# Editing a minibinder against a short subunit dehydrogenase

The target was a short subunit dehydrogenase from Pseudomonadota.

Target sequence: MSINGKVVLVTGAGQGIGRGIALRLARDGADIALVDLNDDKIKLVAEEVKALGRRAITIKADISVREEVFAAVNEAEKQLGGFDVIVNNAGISQTKNLLSVTSRK

Starting binder: MITINIYYKDDDYYINIKDGDKEYKIYVRKEDDKIYIKILNKNIPEEAIKDLLNLPLEYVLYGIGDGKIILLD

Backbone model:
């Protein structure tokens, strides 16, 4: 599978593992939706993604809150046209909320 | 659509990758310059292991850090 031209949503994307994954995906040609509680950090990561020539959007969301997860997914779909890959780099309870949104499709 | 869920505590990483009906459960531990990988699924074909190691697992490993890959049985 080639990641070039794909759209990827990454949670916990502001630092650590999530940031690293997002930047590597962008280097390989993916557009990234960056989701984190820390808006300042994902705005910095978004600028790095754009410097690599890809689209990036930032979504501040507490993914432990179901309504915020739905809003984040809807916003990512609206701005980037949907997503091919979801990388959830958050706690177990936050994983459950994200999976419930994606599994209804 | 591919879904990758990453849960970690200290240096132990538990990765669940779902691709359609297929689901892979992977344990990863980074120690010094080595990355130990154990695929927790039973009776997984070797070709599926190669596909996982190249993509999508490669992107998760990049986020974890550099190291020599050691596949555990």
């Amino acid at each position: 599978m080639s990641i070039n031209g794909k759209v990827v949503l990454v949670t916990g994307a502001g630092q650590g593992i999530g940031r690293g994954i997002a930047l590597r995906l962008a280097r390989d040609g993916a557009d990234i939706a960056l989701v984190d509680l820390n808006d300042d950090k994902i705005k910095l990561v978004a600028e790095e993604v754009k410097a690599l020539g890809r689209r990036a959007i930032t979504i501040k969301a507490d993914i432990s809150v179901r309504e915020e997860v739905f809003a984040a997914v809807n916003e990512a779909e609206k701005q980037l046209g949907g997503f091919d890959v979801i990388v959830n780099n958050a706690g177990i309870s936050q994983t459950k909320n994200l999976l419930s949104v994606t599994s209804r499709k | 659509m591919i879904t990758i869920n990453i849960y970690y505590k200290d240096d132990d990483y538990y990765i669940n990758i779902k691709d359609g009906d297929k689901e892979y459960k992977i344990y990863v531990r980074k120690e010094d310059d080595k990355i130990y990988i154990k695929i927790l699924n039973k009776n997984i074909p070797e070709e599926a292991i190669k596909d996982l190691l190249n993509l999508p697992l490669e992107y998760v490993l990049y986020g974890i850090g550099d190291g020599k890959i050691i596949l555990l049985d």

All structures and binding outcomes here were predicted by a model, not measured.

## 1. I4V, Y13L, I64H

With I4V, Y13L and I64H, the mutant ranked far lower than the starting design, which remained the reference. Binder I4, in strand 1, had made backbone hydrogen bonds with target I86 and N88 and rested against target V87. Binder Y13, in strand 2, had leaned on target I17, which I64 in helix 2 grazed. The mutant could not be placed reliably on the target. Weakened hydrophobic packing is a plausible cause, but no single edit could be blamed.

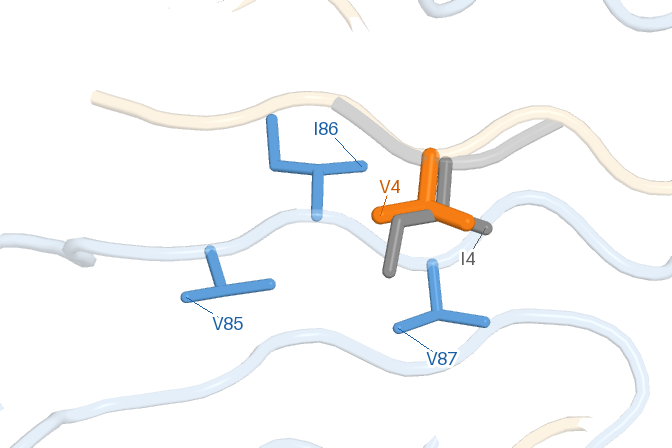
I4V beside target V85, I86 and V87, with the old side chain gray, the new one orange and target residues blue. Each close-up shows one of several predicted models, with close polar atoms joined by dashes; the text follows the consensus of the predictions, so the two can differ.

## 2. K34E, L55S

The mutant carrying K34E and L55S ranked better and became the reference. Binder position 34, in strand 4, had no lasting target contact either way. In the binder's loop, serine gave up leucine's contact with target M1, while neighboring N54 gained a backbone hydrogen bond to that residue. Binder E58 lost its salt bridge to target R24. The new backbone bond may have outweighed these losses.

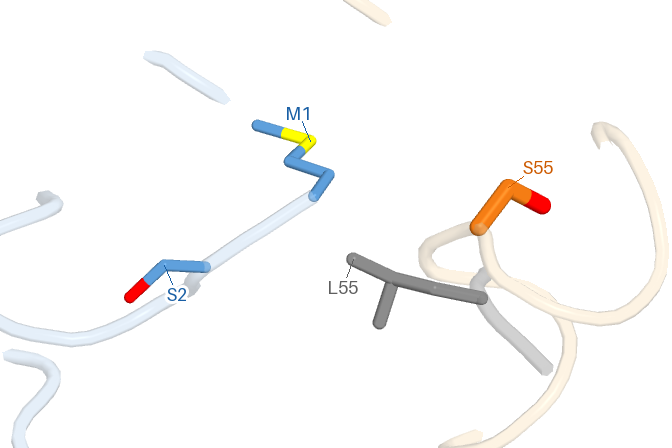
L55S near target M1 and S2.

## 3. N5R, Y13H

Combining N5R and Y13H gave a mutant that ranked worse. In binder strand 1, arginine traded asparagine's hydrogen bond to target N88 for contacts with target T95 and L99. Binder H13, smaller and more polar than tyrosine, only brushed target I17, and binder N54 lost its bond to target M1. Any of these losses could have mattered.

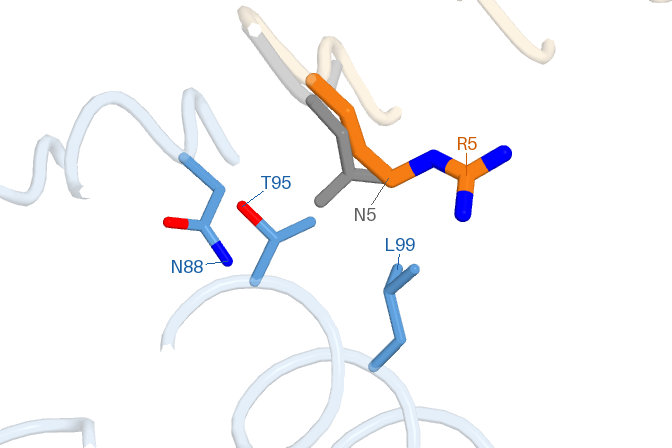
N5R with target N88, T95 and L99.

## 4. I4M, I6M

I4M and I6M, both in binder strand 1, left the ranking about the same, and the reference stayed. Both methionines kept the backbone hydrogen bonds to the target strand. Binder M6 still touched target N89, although M4 no longer packed against target V87. Flexible hydrophobic side chains of similar size were apparently tolerated here.

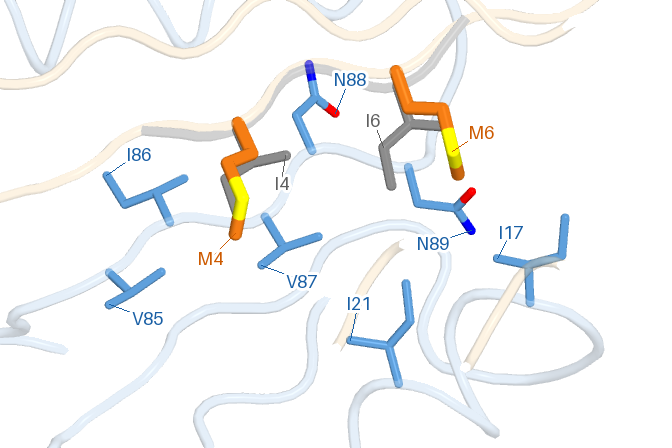
I6M and I4M with target I17, I21 and V85 through N89.

## 5. M1F, I6Q, Y8W

The mutant with M1F, I6Q and Y8W ranked far worse. At the binder's N-terminus, phenylalanine added target F83 and T102 to methionine's contacts with D84 and I86. In strand 1, binder Q6 hydrogen-bonded to target N89, but W8 left target I17 and merely skimmed target I92. Binder Y13 also lost I17. Uncovering that hydrophobic side chain may have cost more than the new contacts returned.

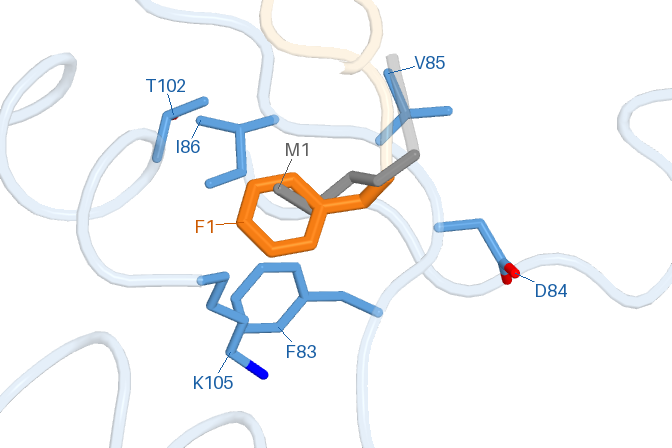
M1F with target F83, D84, I86 and T102.

## 6. I4Y, P56N, Y59V

Together, I4Y, P56N and Y59V ranked below the reference. Binder Y4 kept the strand pairing and added target V85. In binder helix 2, P56 had rested on target M1 and V85, whereas asparagine met target I3. Binder Y59 had spanned target I3, R24, L25 and D28, hydrogen-bonding to D28, and valine retained only L25. Losing the ring's broad coverage was a likely contributor.

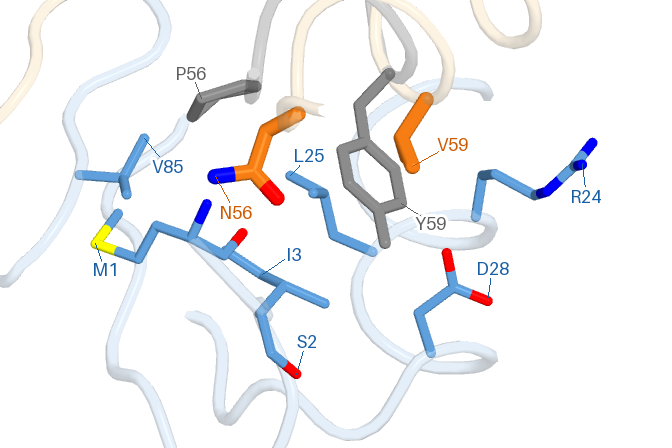
Y59V and P56N with target M1, I3, R24, L25, D28 and V85.

## 7. Y59V, G63L

Pairing Y59V with G63L in binder helix 2 produced a lower-ranking mutant. Valine reached target R24 and L25, but neither I3 nor D28. Binder G63 had lain lightly against target I17, G20 and I21, and leucine pressed on G20 and I21. Glycine lets helices approach closely, so a side chain here may have acted as a wedge, though the shortened residue 59 could also explain the result.

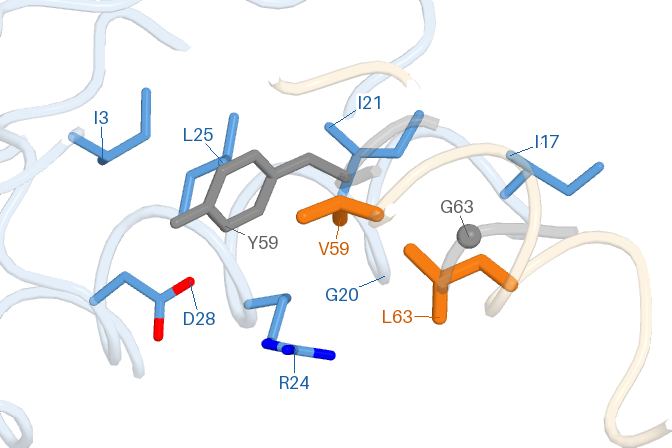
Y59V and G63L with target I3, G20, I21, R24, L25 and D28.

## 8. I6F, A48T

A far lower rank followed I6F and A48T. Binder position 48, in helix 1, stayed out of contact. Binder F6 kept isoleucine's contacts and added packing on target I17 and a backbone hydrogen bond to target A90. Meanwhile, binder I2 lost target V85, and binder S55 replaced N54 in bonding to target M1. The contacts did not clearly explain so large a drop, though the rigid ring may have fitted poorly.

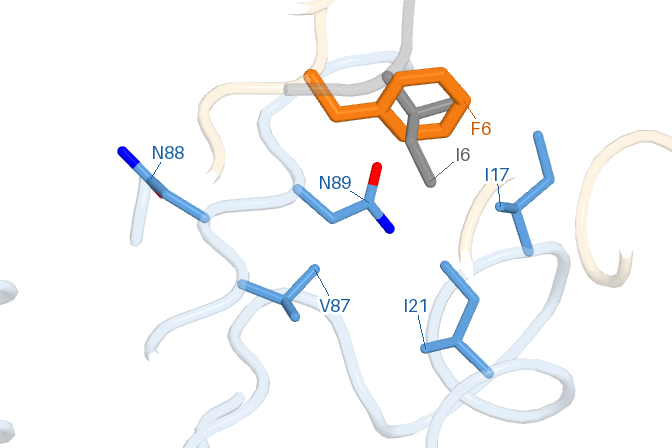
I6F with target I17, I21, V87, N88 and N89.

## 9. V60I, G63F

With V60I and G63F, both in binder helix 2, the mutant ranked far worse. Binder V60 had sat against target I21, yet the larger isoleucine hardly reached it. Binder F63 lay across target G16, I17 and G20. One reading is that the ring propped the helices apart, loosening the fit at position 60.

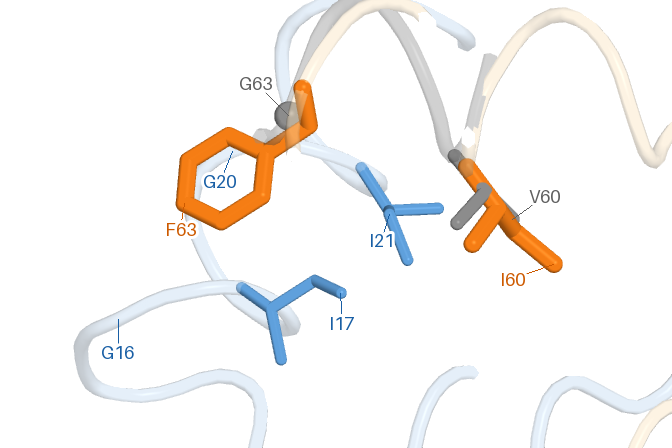
G63F and V60I with target G16, I17, G20 and I21.

## 10. T3H, Y59H, Y62D

T3H, Y59H and Y62D lowered the rank. In binder strand 1, H3 turned threonine's contact with target T102 into a hydrogen bond and reached target I86 and L99. In helix 2, binder H59 kept all of tyrosine's partners, and D62 added a salt bridge where tyrosine had simply packed on target R24. Binder E58 also paired with R24, while binder M1 lost target D84. These mostly favorable-looking changes left the decline unexplained.

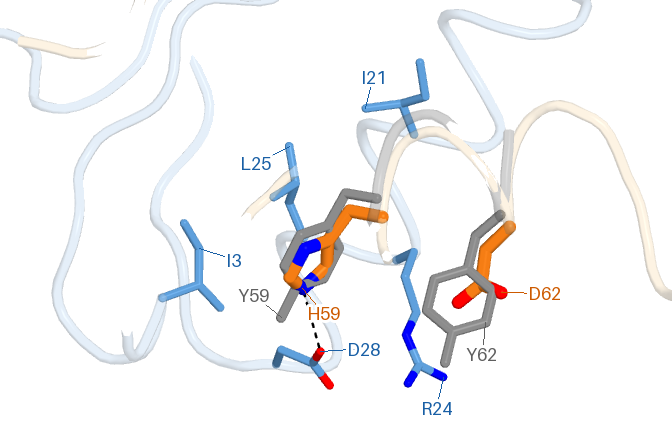
Y59H and Y62D with target I3, R24, L25 and D28.

## 11. S55L, G63F

The mutant combining S55L and G63F ranked far lower. Neither serine nor leucine at binder loop position 55 held a target contact. Binder F63 pressed against target I17 and I21, which glycine had only grazed. The phenylalanine was the likelier cause, since it also appeared in mutant 9 and this tight spot between helices seemed to lack room for it.

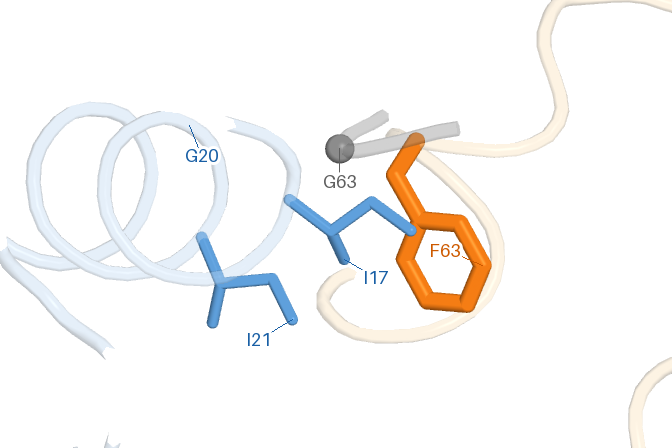
G63F with target I17, G20 and I21.

## 12. N54R, V60D

N54R with V60D ranked far worse than the reference. At the end of binder helix 1, residue 54 lost its backbone bond to target M1. Binder residue 60 left target I21 for G16 as the whole binder shifted, and binder Y59 lost target I3, L25 and D28. Burying a carboxylate against isoleucine is costly, which may have driven the shift.

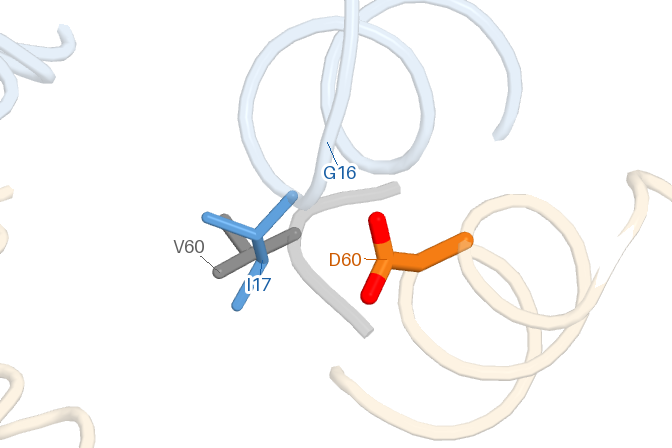
V60D near target G16 and I17, with the old binder laid onto the new pose.

## 13. M1L, I6H, K18D

The mutant bearing M1L, I6H and K18D also ranked far lower. Binder L1 kept target I86 and exchanged D84 for F83 and V85. Binder H6 added packing on target I17 and a hydrogen bond to target N89, while position 18, in strand 2, stayed out of contact. Binder I2, I4 and Y8 lost target V85, V87 and I17, respectively, suggesting that strand 1 sat less snugly.

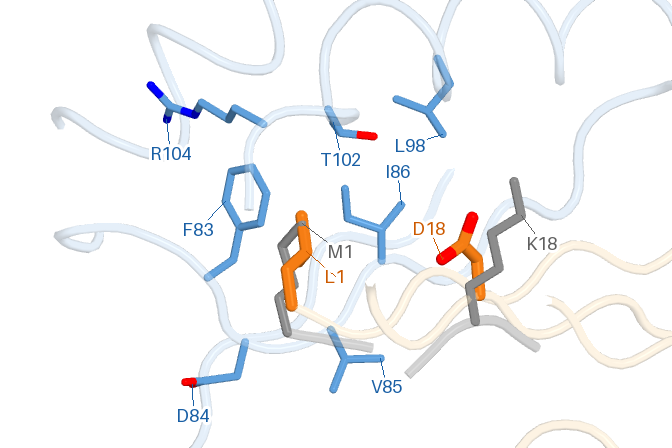
M1L and K18D with target F83 through I86, L98, T102 and R104.

## 14. Y13F, E58I

With Y13F and E58I, the mutant ranked higher and took over as the reference. Binder F13 packed on target I17 as tyrosine had, without a hydroxyl that this hydrophobic partner could not use. Position 58, in binder helix 2, had no persistent contact before or after. Elsewhere, binder Y8 gained a hydrogen bond to target N89, P56 reached target I3, and V60 reached target V87. Either edit may have helped the binder settle.

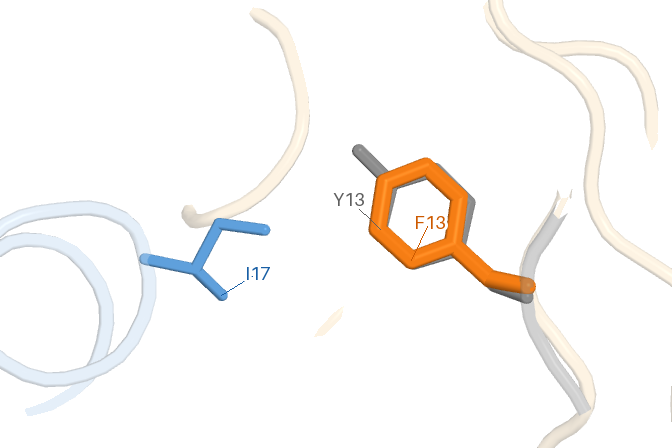
Y13F beside target I17.

## 15. I2F, T3L, G65E

I2F, T3L and G65E ranked about level with the reference and were not kept. In binder strand 1, F2 preserved isoleucine's packing on target M1 and V85 and its backbone bonds to target D84 and I86. Binder L3 firmed up threonine's faint contacts with target I86 and L99, and loop position 65 stayed clear. Binder Y59 lost target R24 and its hydrogen bond to target D28, perhaps offsetting the gain.

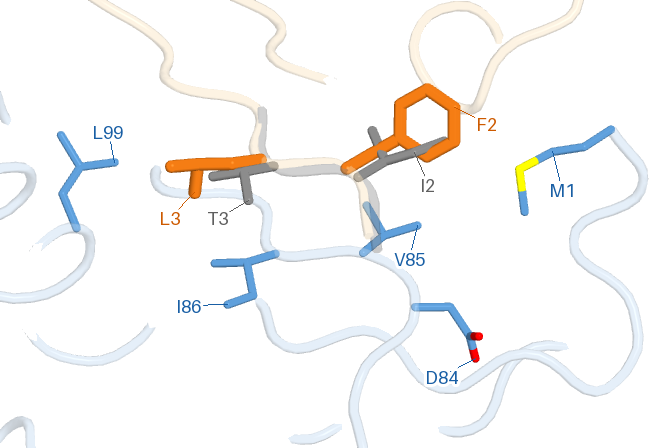
I2F and T3L with target M1, D84, V85, I86 and L99.

## 16. N16K, S55L, Y62R

The mutant with N16K, S55L and Y62R ranked better, making it the new reference. Binder positions 16, in strand 2, and 55 had no stable target contact in either form. Like tyrosine, binder R62 packed on target R24 and hydrogen-bonded to it through the backbone. Arginines can stack despite their shared charge, but the contacts did not explain the gain: binder P56 even lost target I3, and V60 lost target V87. Leucine's return suggested that serine 55 was not essential.

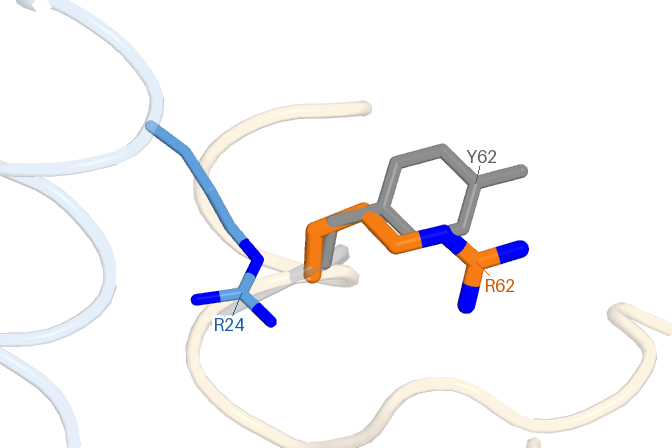
Y62R beside target R24.

## 17. M1I, I4Y, E23Q

Introducing M1I, I4Y and E23Q made the mutant rank far worse. Binder I1 kept target I86 but lost F83, and position 23, in strand 3, remained out of contact. Binder Y4 again added target V85, which binder P56 lost, hinting at crowding. Binder Y59 lost target R24 and its hydrogen bond to target D28, while binder R62 brought its positive charge close to that of R24.

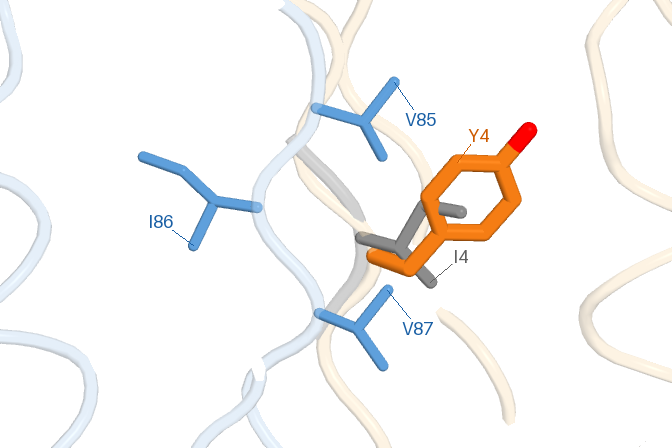
I4Y with target V85, I86 and V87.

## 18. I17V, I64L

The conservative pair I17V and I64L ranked lower. Binder residue 17, in strand 2, did not engage the target in either form. Binder L64 packed on target I17 as isoleucine had, but binder R62 lost its backbone hydrogen bond to target R24. A small change in shape may have nudged helix 2.

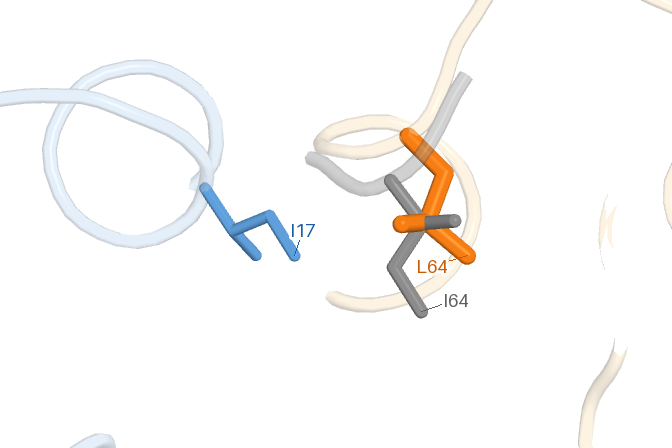
I64L beside target I17.

## The final design

Mutant 16 was the best overall, ranking far higher than the start, with a confidently predicted interface. It carried Y13F, N16K, K34E, E58I and Y62R, while L55S had been reversed.

Final binder: MITINIYYKDDDFYIKIKDGDKEYKIYVRKEDDEIYIKILNKNIPEEAIKDLLNLPLIYVLRGIGDGKIILLD

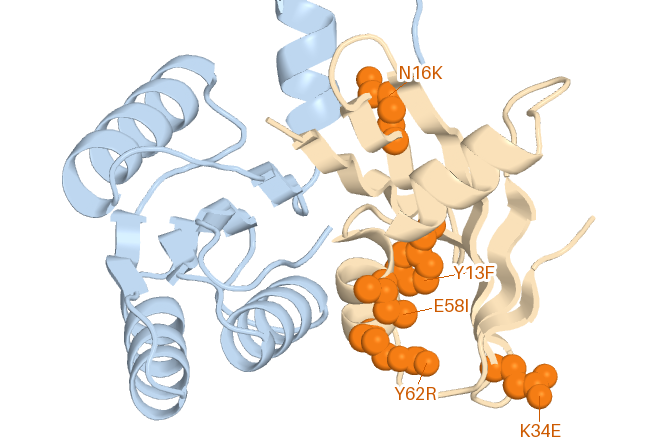
The final complex, with the target pale blue, the binder pale orange and side chains that differ from the start as orange spheres.

## What this target wants from a binder

The predictions favor a binder strand whose positions 2, 4 and 6 pair through the backbone with target D84, I86 and N88. Medium-sized hydrophobic side chains suit 4 and 6, while position 2 also tolerated phenylalanine. Binder M1, against target F83 and I86, and N5, bonded to target N88, appear worth keeping.

Target I17 is best covered by aromatic residues at binder 8 and 13 and isoleucine at 64. Along helix 2, the predictions favor P56 against target M1 and V85, a small hydrophobic V60 against target I21, and Y59 across target I3, R24, L25 and D28. A long side chain at 62 lies along target R24, which also formed a salt bridge with binder D66 in the final model.

The predictions argue against bulk at binder 63, charge at 60, valine at 59, valine or tyrosine at 4, and rings or polar side chains at 6. Because edits always came in groups, these preferences are inferences. Extra contacts alone were a poor guide to predicted binding, since several mutants gained them and still ranked lower.